# Mutating a minibinder against a cyclin-like protein

The target is a cyclin-like domain-containing protein from Percomorphaceae: MAVHRGPSTKWLFTREQLENTPSRRCGIEADKELAYRQQAANLIQEIGQRLNVSQLIINTAIVYMHRFYMIHSFTKFNRNIISQTTLFLAAKVEEQPRKLEHVIKIAHAWINPQDPPLDTKSNVSKLSEVLRSLGLCQYIIF

The starting minibinder: SRSEELEALKARVRSKLEAAKKELKELEEESASGSGSESGFLEINISIFLIRIYERQLSYIDALQQ

Structure prediction before any mutation:
């Protein structure tokens, strides 16, 4: 079946395309990729609720996460970082922005509940990872 | 109708563009006050990036309407 790639169908995928993602090409099996996608979606939901953003924003971020991993592999882009990135971006796009530092702190507290609060060195490292991933995210908004 | 759909899309993109411009102005004011941070500069860059994207979308919609 020929794949139609107009603007209105850019993110509509055949079953064959869904089984040939970048992650699959990097050796991640289908069931593991599905688990990673579910884990990222769950993380977006949890962080979004703690940020007090609307369910619309959470759902938008989840769509962005799925789009991101149709063009990038889980082996190359940490799902915890992409979940924060897509949520921050979705909040901006839906006109209810949250401060990036707040998103990072809330995510850290949820992901690492037994670790101390985020410190200056940890902020710099996580900020750098987010900066890199945000440079890659422009394509997924549309 | 396609014409009505294009006008509605255009209005939504214009609204997002104005919101992004407003946020950029606010972020730049925070930076000028000396309260800037690495995350603040990133947010400025993202707002500039979104503005460019929305402007490109408006140009594309204008082209479709000709």

All structures and binding effects here were computed, and none has been checked by experiment.

## Positions along the binder's two helices

The first variant put E38F and S47W into the binder's second helix. The starting design had no dependable pose, so neither Glu38 nor Ser47 had known partners. The pair was predicted to be harmful, and the added aromatic rings did not settle the binder anywhere.

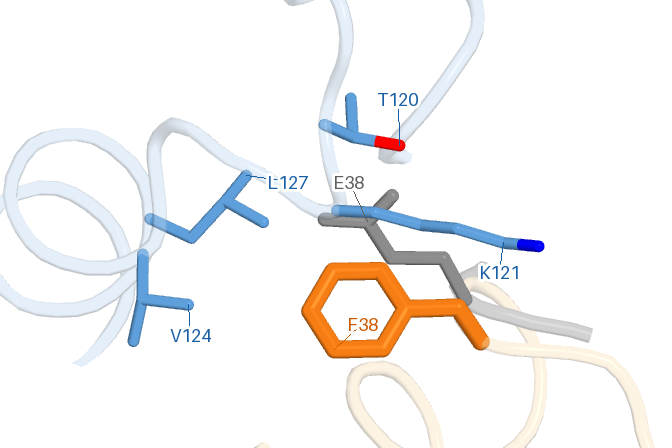
E38F near target Val124 and Leu127, with the old binder overlaid on the new pose; old side chains are gray, new ones orange and target residues blue. These views use one predicted model apiece and draw its polar contacts as dashes; only those that persist from model to model count as bonds in the text.

E43D shortened Glu43, another second-helix residue without assignable contacts. The modelled interaction got weaker. Placement remained uncertain, leaving no contacts to explain why.

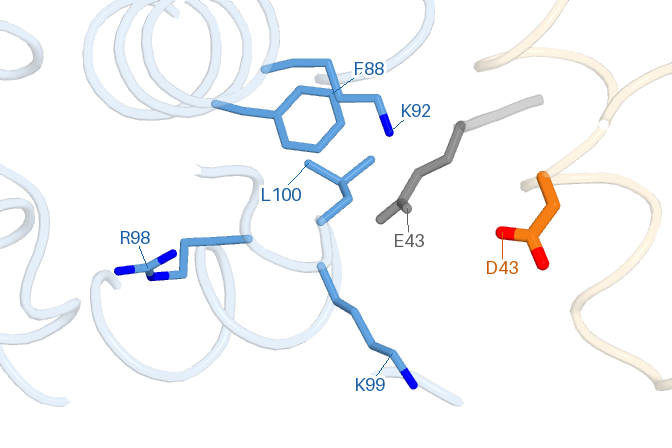
E43D near target Phe88, Lys92 and Leu100.

Next came K16F and E23D in the first helix with L50E in the second, again at positions with no known partners. This was a predicted loss. No reliable pose emerged, and the three effects could not be separated.

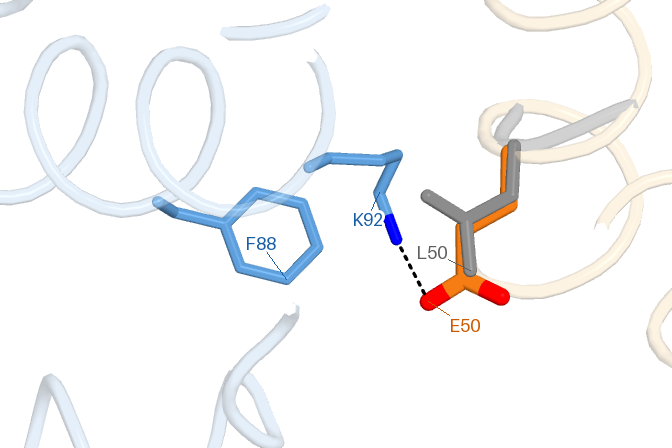
L50E near target Phe88 and Lys92, with the old binder overlaid on the new pose.

K16E and E23A were combined with E43D, still on the unplaced starting design. Together they were predicted to weaken binding. Making Lys16 acidic and trimming the two glutamates left the binder's position unresolved.

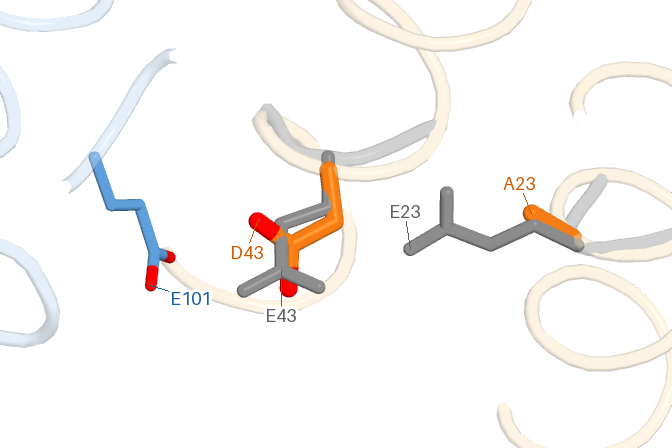
E43D and E23A with target Glu101, the old binder overlaid on the new pose.

Another variant paired E43D with A19F, replacing a small first-helix alanine that likewise had no defined contacts. The predicted gain was large, and this became the parent, the running best on which later variants were built. Binder Phe19 lay against target loop residues Glu95 and Pro97. Binder Asp43 packed on target Phe88, formed a salt bridge with Lys92 and hydrogen-bonded to the Leu100 backbone. Since E43D alone had been unfavorable, Phe19 made the difference in that background, plausibly because a flat ring packs well on proline. Whether it needed Asp43 was not isolated.

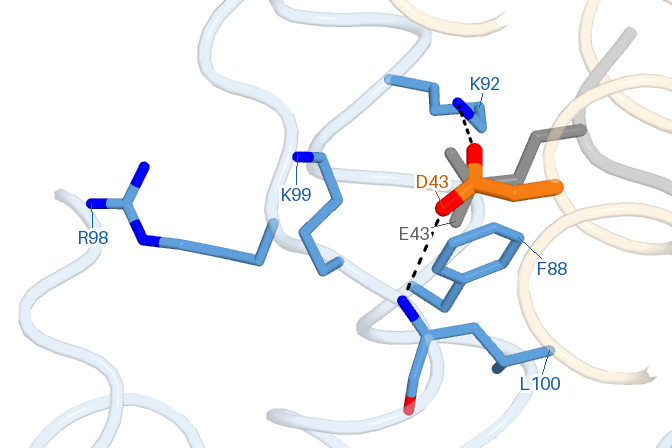
E43D among target Phe88, Lys92 and Leu100.

## Around target Val124 and the Glu95–Lys99 loop

E38M changed binder Glu38, which rested on target Val124. It was predicted to be harmful. Methionine kept that contact, while binder Phe49 shifted from target Gly135 to Cys137. A greasier side chain was apparently not enough, though the contacts give no clear cause.

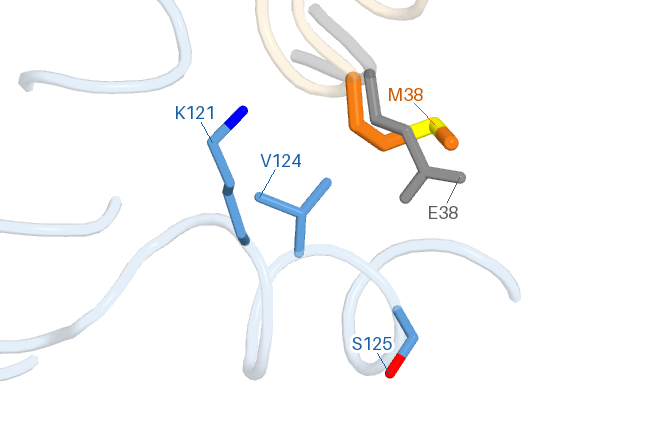
E38M beside target Lys121, Val124 and Ser125.

F19S and D43E altered both the binder ring on target Glu95 and Pro97 and the aspartate touching Phe88, Lys92 and Leu100. The modelled interaction got much weaker. Ser19 no longer reached target Pro97, and Glu43 kept the backbone hydrogen bond but lost the Lys92 salt bridge. Either loss may have outweighed the new contacts of binder Lys16 with target Glu94 and Glu95.

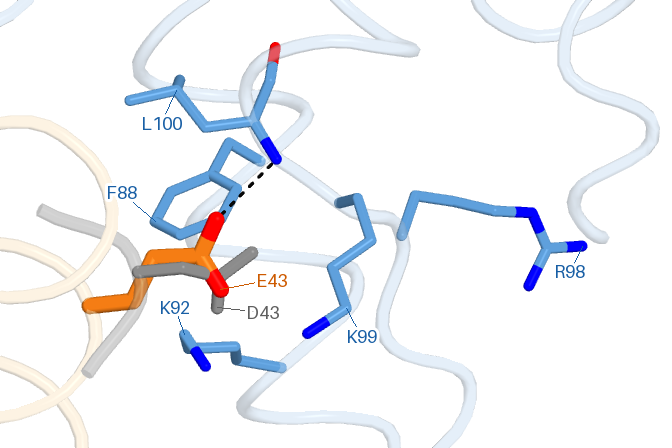
D43E among target Phe88, Lys92 and Leu100.

K16I replaced binder Lys16, which hydrogen-bonded to the backbone of target Val93. A large predicted loss followed. The binder no longer had a trustworthy pose. Isoleucine's side chain cannot donate that bond, and it also lacks a positive charge to suit the nearby target glutamates.

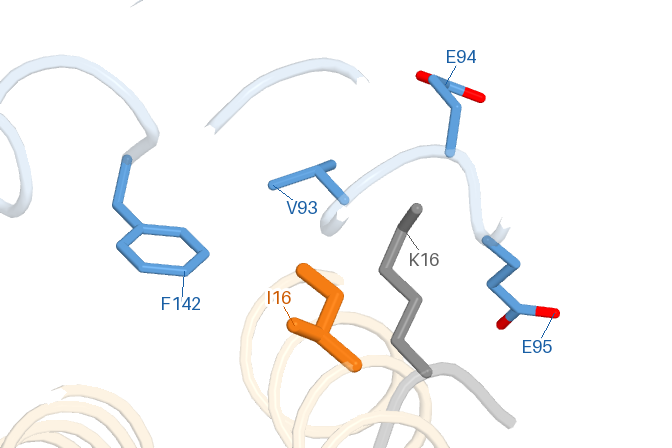
K16I near target Val93, Glu94 and Glu95.

L27E put an acid where first-helix Leu27 leaned on target Lys99. This was predicted to weaken binding sharply. Glu27 formed a salt bridge with target Lys92, while binder Asp43 lost its own, suggesting competition for the lysine. Binder Ser37 gained a hydrogen bond to target Glu101, but Ser39 lost its packing there and Leu42 left target Ser128.

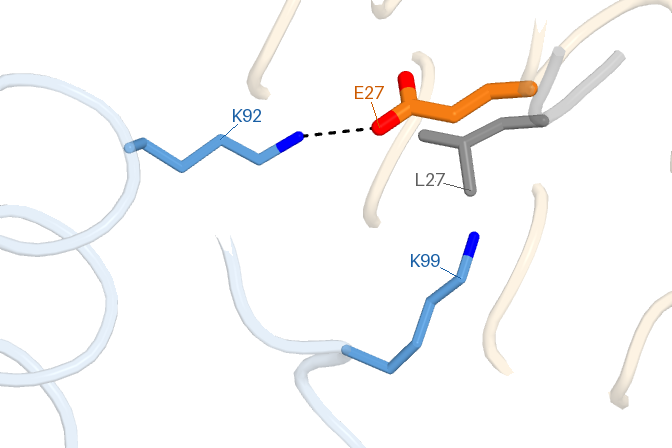
L27E with target Lys92 and Lys99.

## The second helix against target Phe88, Lys92 and Leu100

S39A removed the hydroxyl from binder Ser39, which sat against target Leu100 and Glu101. The mutation was predicted to be helpful and was carried forward. Ala39 stayed on Glu101 and binder Asp43 added packing on Leu100, although binder Arg56 lost a hydrogen bond to target Gln138. Alanine may have stabilized the helix while sparing the cost of burying a hydroxyl.

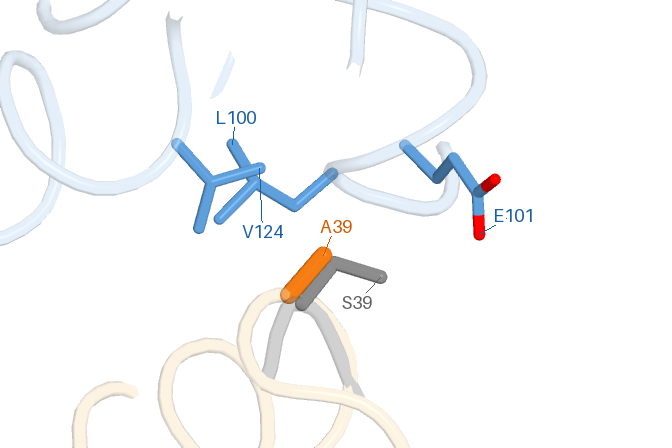
S39A beside target Leu100, Glu101 and Val124.

E23W and D43L replaced two binder acids that shared target Lys92. Glu23 also touched target Pro97, and Asp43 touched Phe88 and Leu100. The predicted loss was large. No convincing pose survived, probably because neither hydrophobic replacement could pair with the lysine or take over the hydrogen bond to the Leu100 backbone.

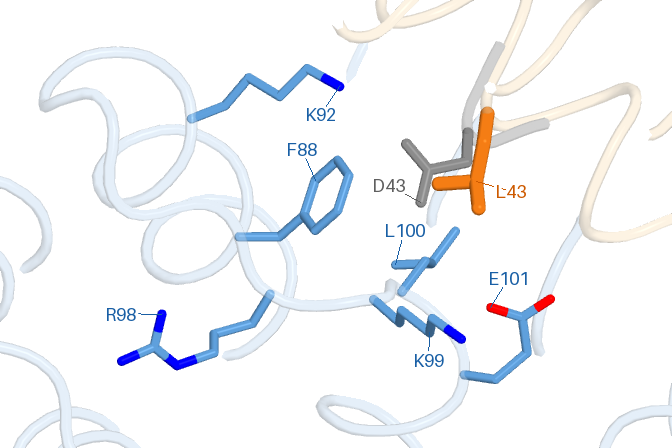
D43L near target Phe88, Lys92 and Leu100.

Farther along the second helix, F49W and L50N changed Phe49, which touched target Gln138, and Leu50, which packed on target Lys92 and Val93. They were predicted to be very harmful. The binder's placement became uncertain. Asparagine may have been too polar for that surface or tryptophan too bulky, and the pair cannot tell us which.

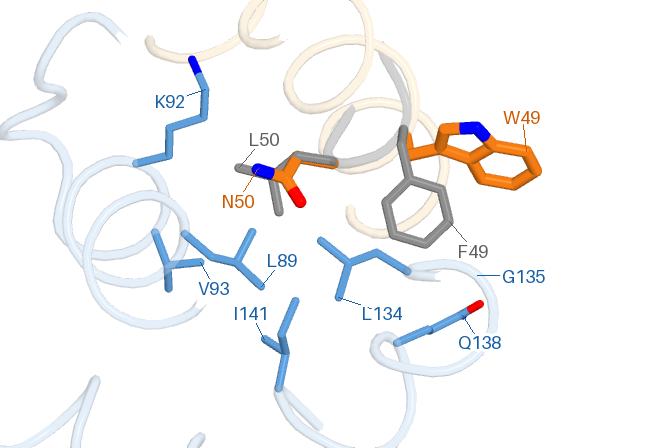
F49W and L50N near target Lys92, Val93 and Gln138, with the variant overlaid on the parent's pose.

L42Y and D43Y placed tyrosines side by side. Binder Leu42 had nestled among target Leu100, Leu127, Ser128 and Leu131, next to Asp43 and its bonds to target Lys92 and Leu100. The modelled interaction got far weaker. The pose became unreliable, consistent with crowding a snug hydrophobic site, losing the charge pair, or both.

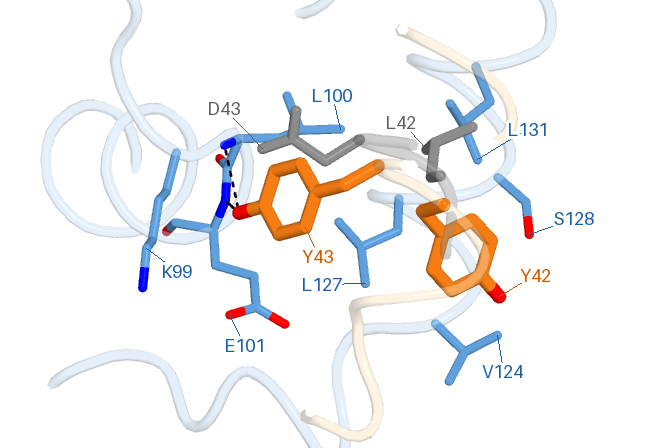
L42Y and D43Y near target Leu100, Leu127 and Leu131.

E38P, F41M and I46T came together. Binder Glu38 only grazed target Val124, Phe41 had no persistent partner, and Ile46 packed on target Phe88, Lys92 and Leu131. The combination was predicted to strengthen binding and became the parent. Pro38 packed on Val124, Met41 still had no lasting contact, and Thr46 kept Phe88 and Lys92 but left Leu131. Binder Leu50 now reached target Leu89. Proline often suits the start of a helix, and a smaller residue at 46 may have allowed closer seating, but no single mutation can be credited.

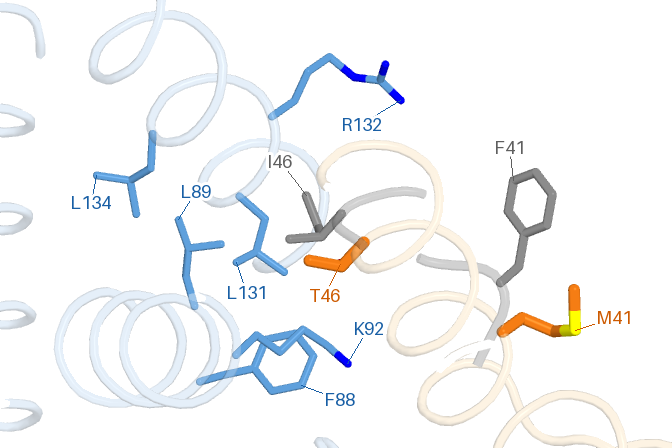
I46T and F41M with target Phe88, Leu89, Lys92 and Leu131.

A39F and L50S enlarged binder Ala39, then against target Leu100 and Glu101, and shrank Leu50, which covered target Leu89, Lys92 and Val93. The result was a predicted loss. Phe39 reached farther, to target Ile104, Leu127 and Val130 among others, but Ser50 traded its patch for target Phe142. Binder Pro38 and Leu42 both left target Val124. The ring's extra contacts apparently did not repay the packing lost elsewhere.

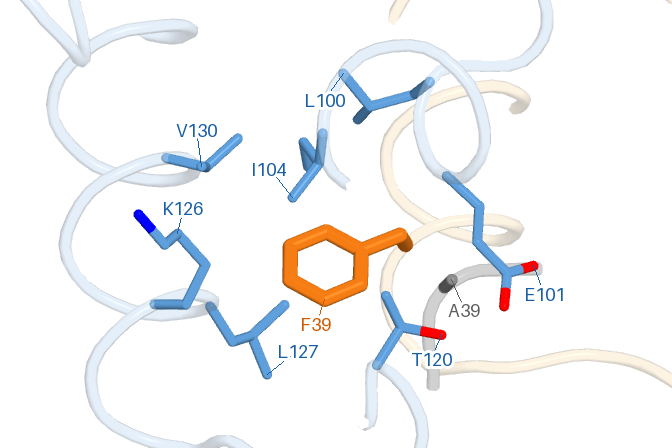
A39F among target Leu100, Glu101, Ile104, Leu127 and Val130.

## Partners of target Lys92 and Lys99, and the edges of the site

E23Y, S37L and S47Q changed binder Glu23, which met target Lys92 and Pro97, loop residue Ser37, which brushed target Glu101, and Ser47, which hydrogen-bonded to Lys92. They were predicted to weaken binding greatly. The model could no longer place the binder reliably. Disturbing two partners of Lys92 at once is a plausible cause.

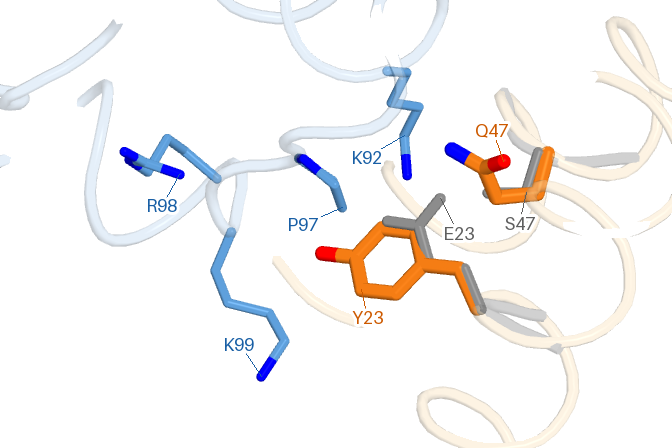
E23Y and S47Q near target Lys92 and Pro97, with the variant overlaid on the parent's pose.

L27D, P38K and Y54Q replaced binder Leu27 on target Lys99, Pro38 on Val124, and Tyr54, which lightly touched Val93. The modelled interaction got much weaker. Asp27 formed a salt bridge with Lys99, Lys38 only skimmed Val124, and Gln54 had no lasting contact, while binder Phe49 picked up target Cys137. As with L27E, a new salt bridge may have been a poor trade for leucine's packing, though the other mutations could share the blame.

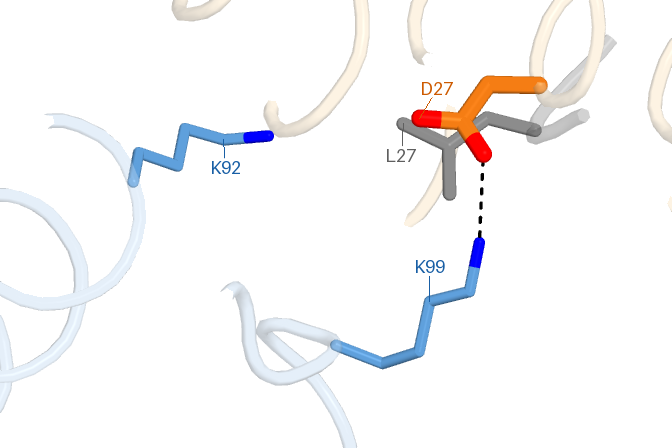
L27D with target Lys92 and Lys99.

E30W, L42W and S47Y brought in large aromatics. Binder Glu30 had paired with target Lys99, Leu42 had filled the Leu100/Leu127/Leu131 site, and Ser47 had hydrogen-bonded to Lys92. The set was predicted to be strongly harmful. No dependable pose remained, perhaps from overfilling close-fitting positions while removing a salt bridge.

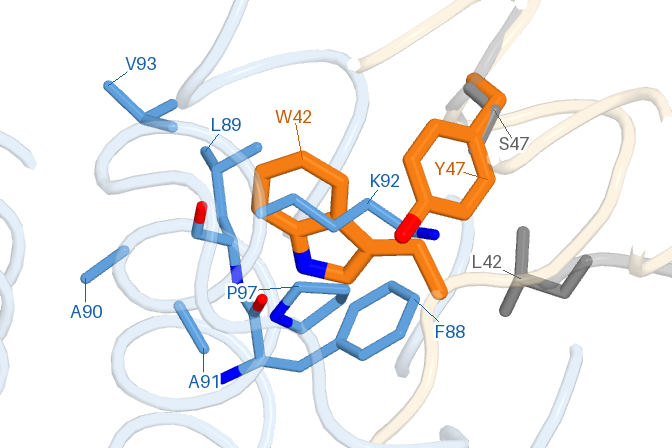
L42W and S47Y with target Phe88, Lys92 and Val93, the variant overlaid on the parent's pose.

I53L swapped isomers at second-helix Ile53, which made only glancing contact with target Gly135. It was predicted to be harmless but brought no clear gain, so the parent stayed. Leu53 touched Gly135 just as lightly, as might be expected for a similar side chain at the rim.

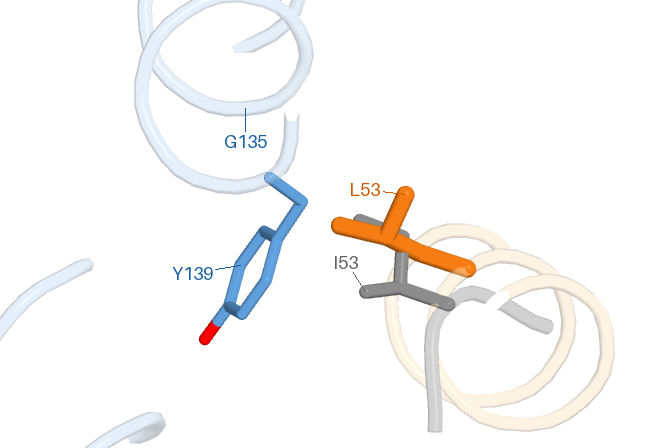
I53L near target Gly135 and Tyr139.

## What this target wants from a binder

The best design carried A19F, E38P, S39A, F41M, E43D and I46T. It had a confidently modelled interface and was predicted to bind far better than the start.

Its sequence: SRSEELEALKARVRSKLEFAKKELKELEEESASGSGSPAGMLDINTSIFLIRIYERQLSYIDALQQ

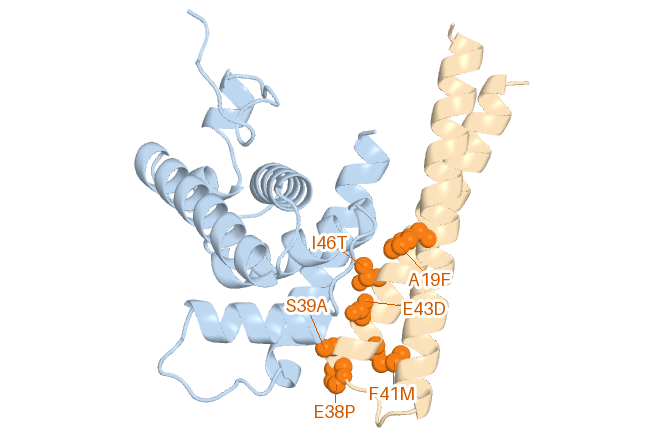
The final complex, with the target pale blue, the binder pale orange and side chains that differ from the start as orange spheres.

The predictions favor a polar network around target Lys92, with acids at binder positions 23 and 43 and a small serine at 47. The short Asp43 reached both that lysine and the Leu100 backbone. Along the first helix, they favor Lys16 for the target's Val93 backbone and Glu95, an aromatic Phe19 on Pro97, and Leu27 with Glu30 against Lys99.

On the second helix, the predictions favor modestly sized packing residues: Pro38 on target Val124, Ala39 by Leu100 and Glu101, Leu42 among Leu100, Leu127 and Leu131, Thr46 on Phe88 and Lys92, and Leu50 over Leu89 and Val93. Several of these preferences rest on combined mutations and are correspondingly tentative.

The clearest things to avoid, by these predictions, are removing the binder's Lys16 and putting an acid at 27. Variants with aromatics at 42, polar residues at 50 or bulky replacements for the partners of target Lys92 also fared poorly. Extra contacts or a new salt bridge did not bring a predicted gain when they came at the expense of this core.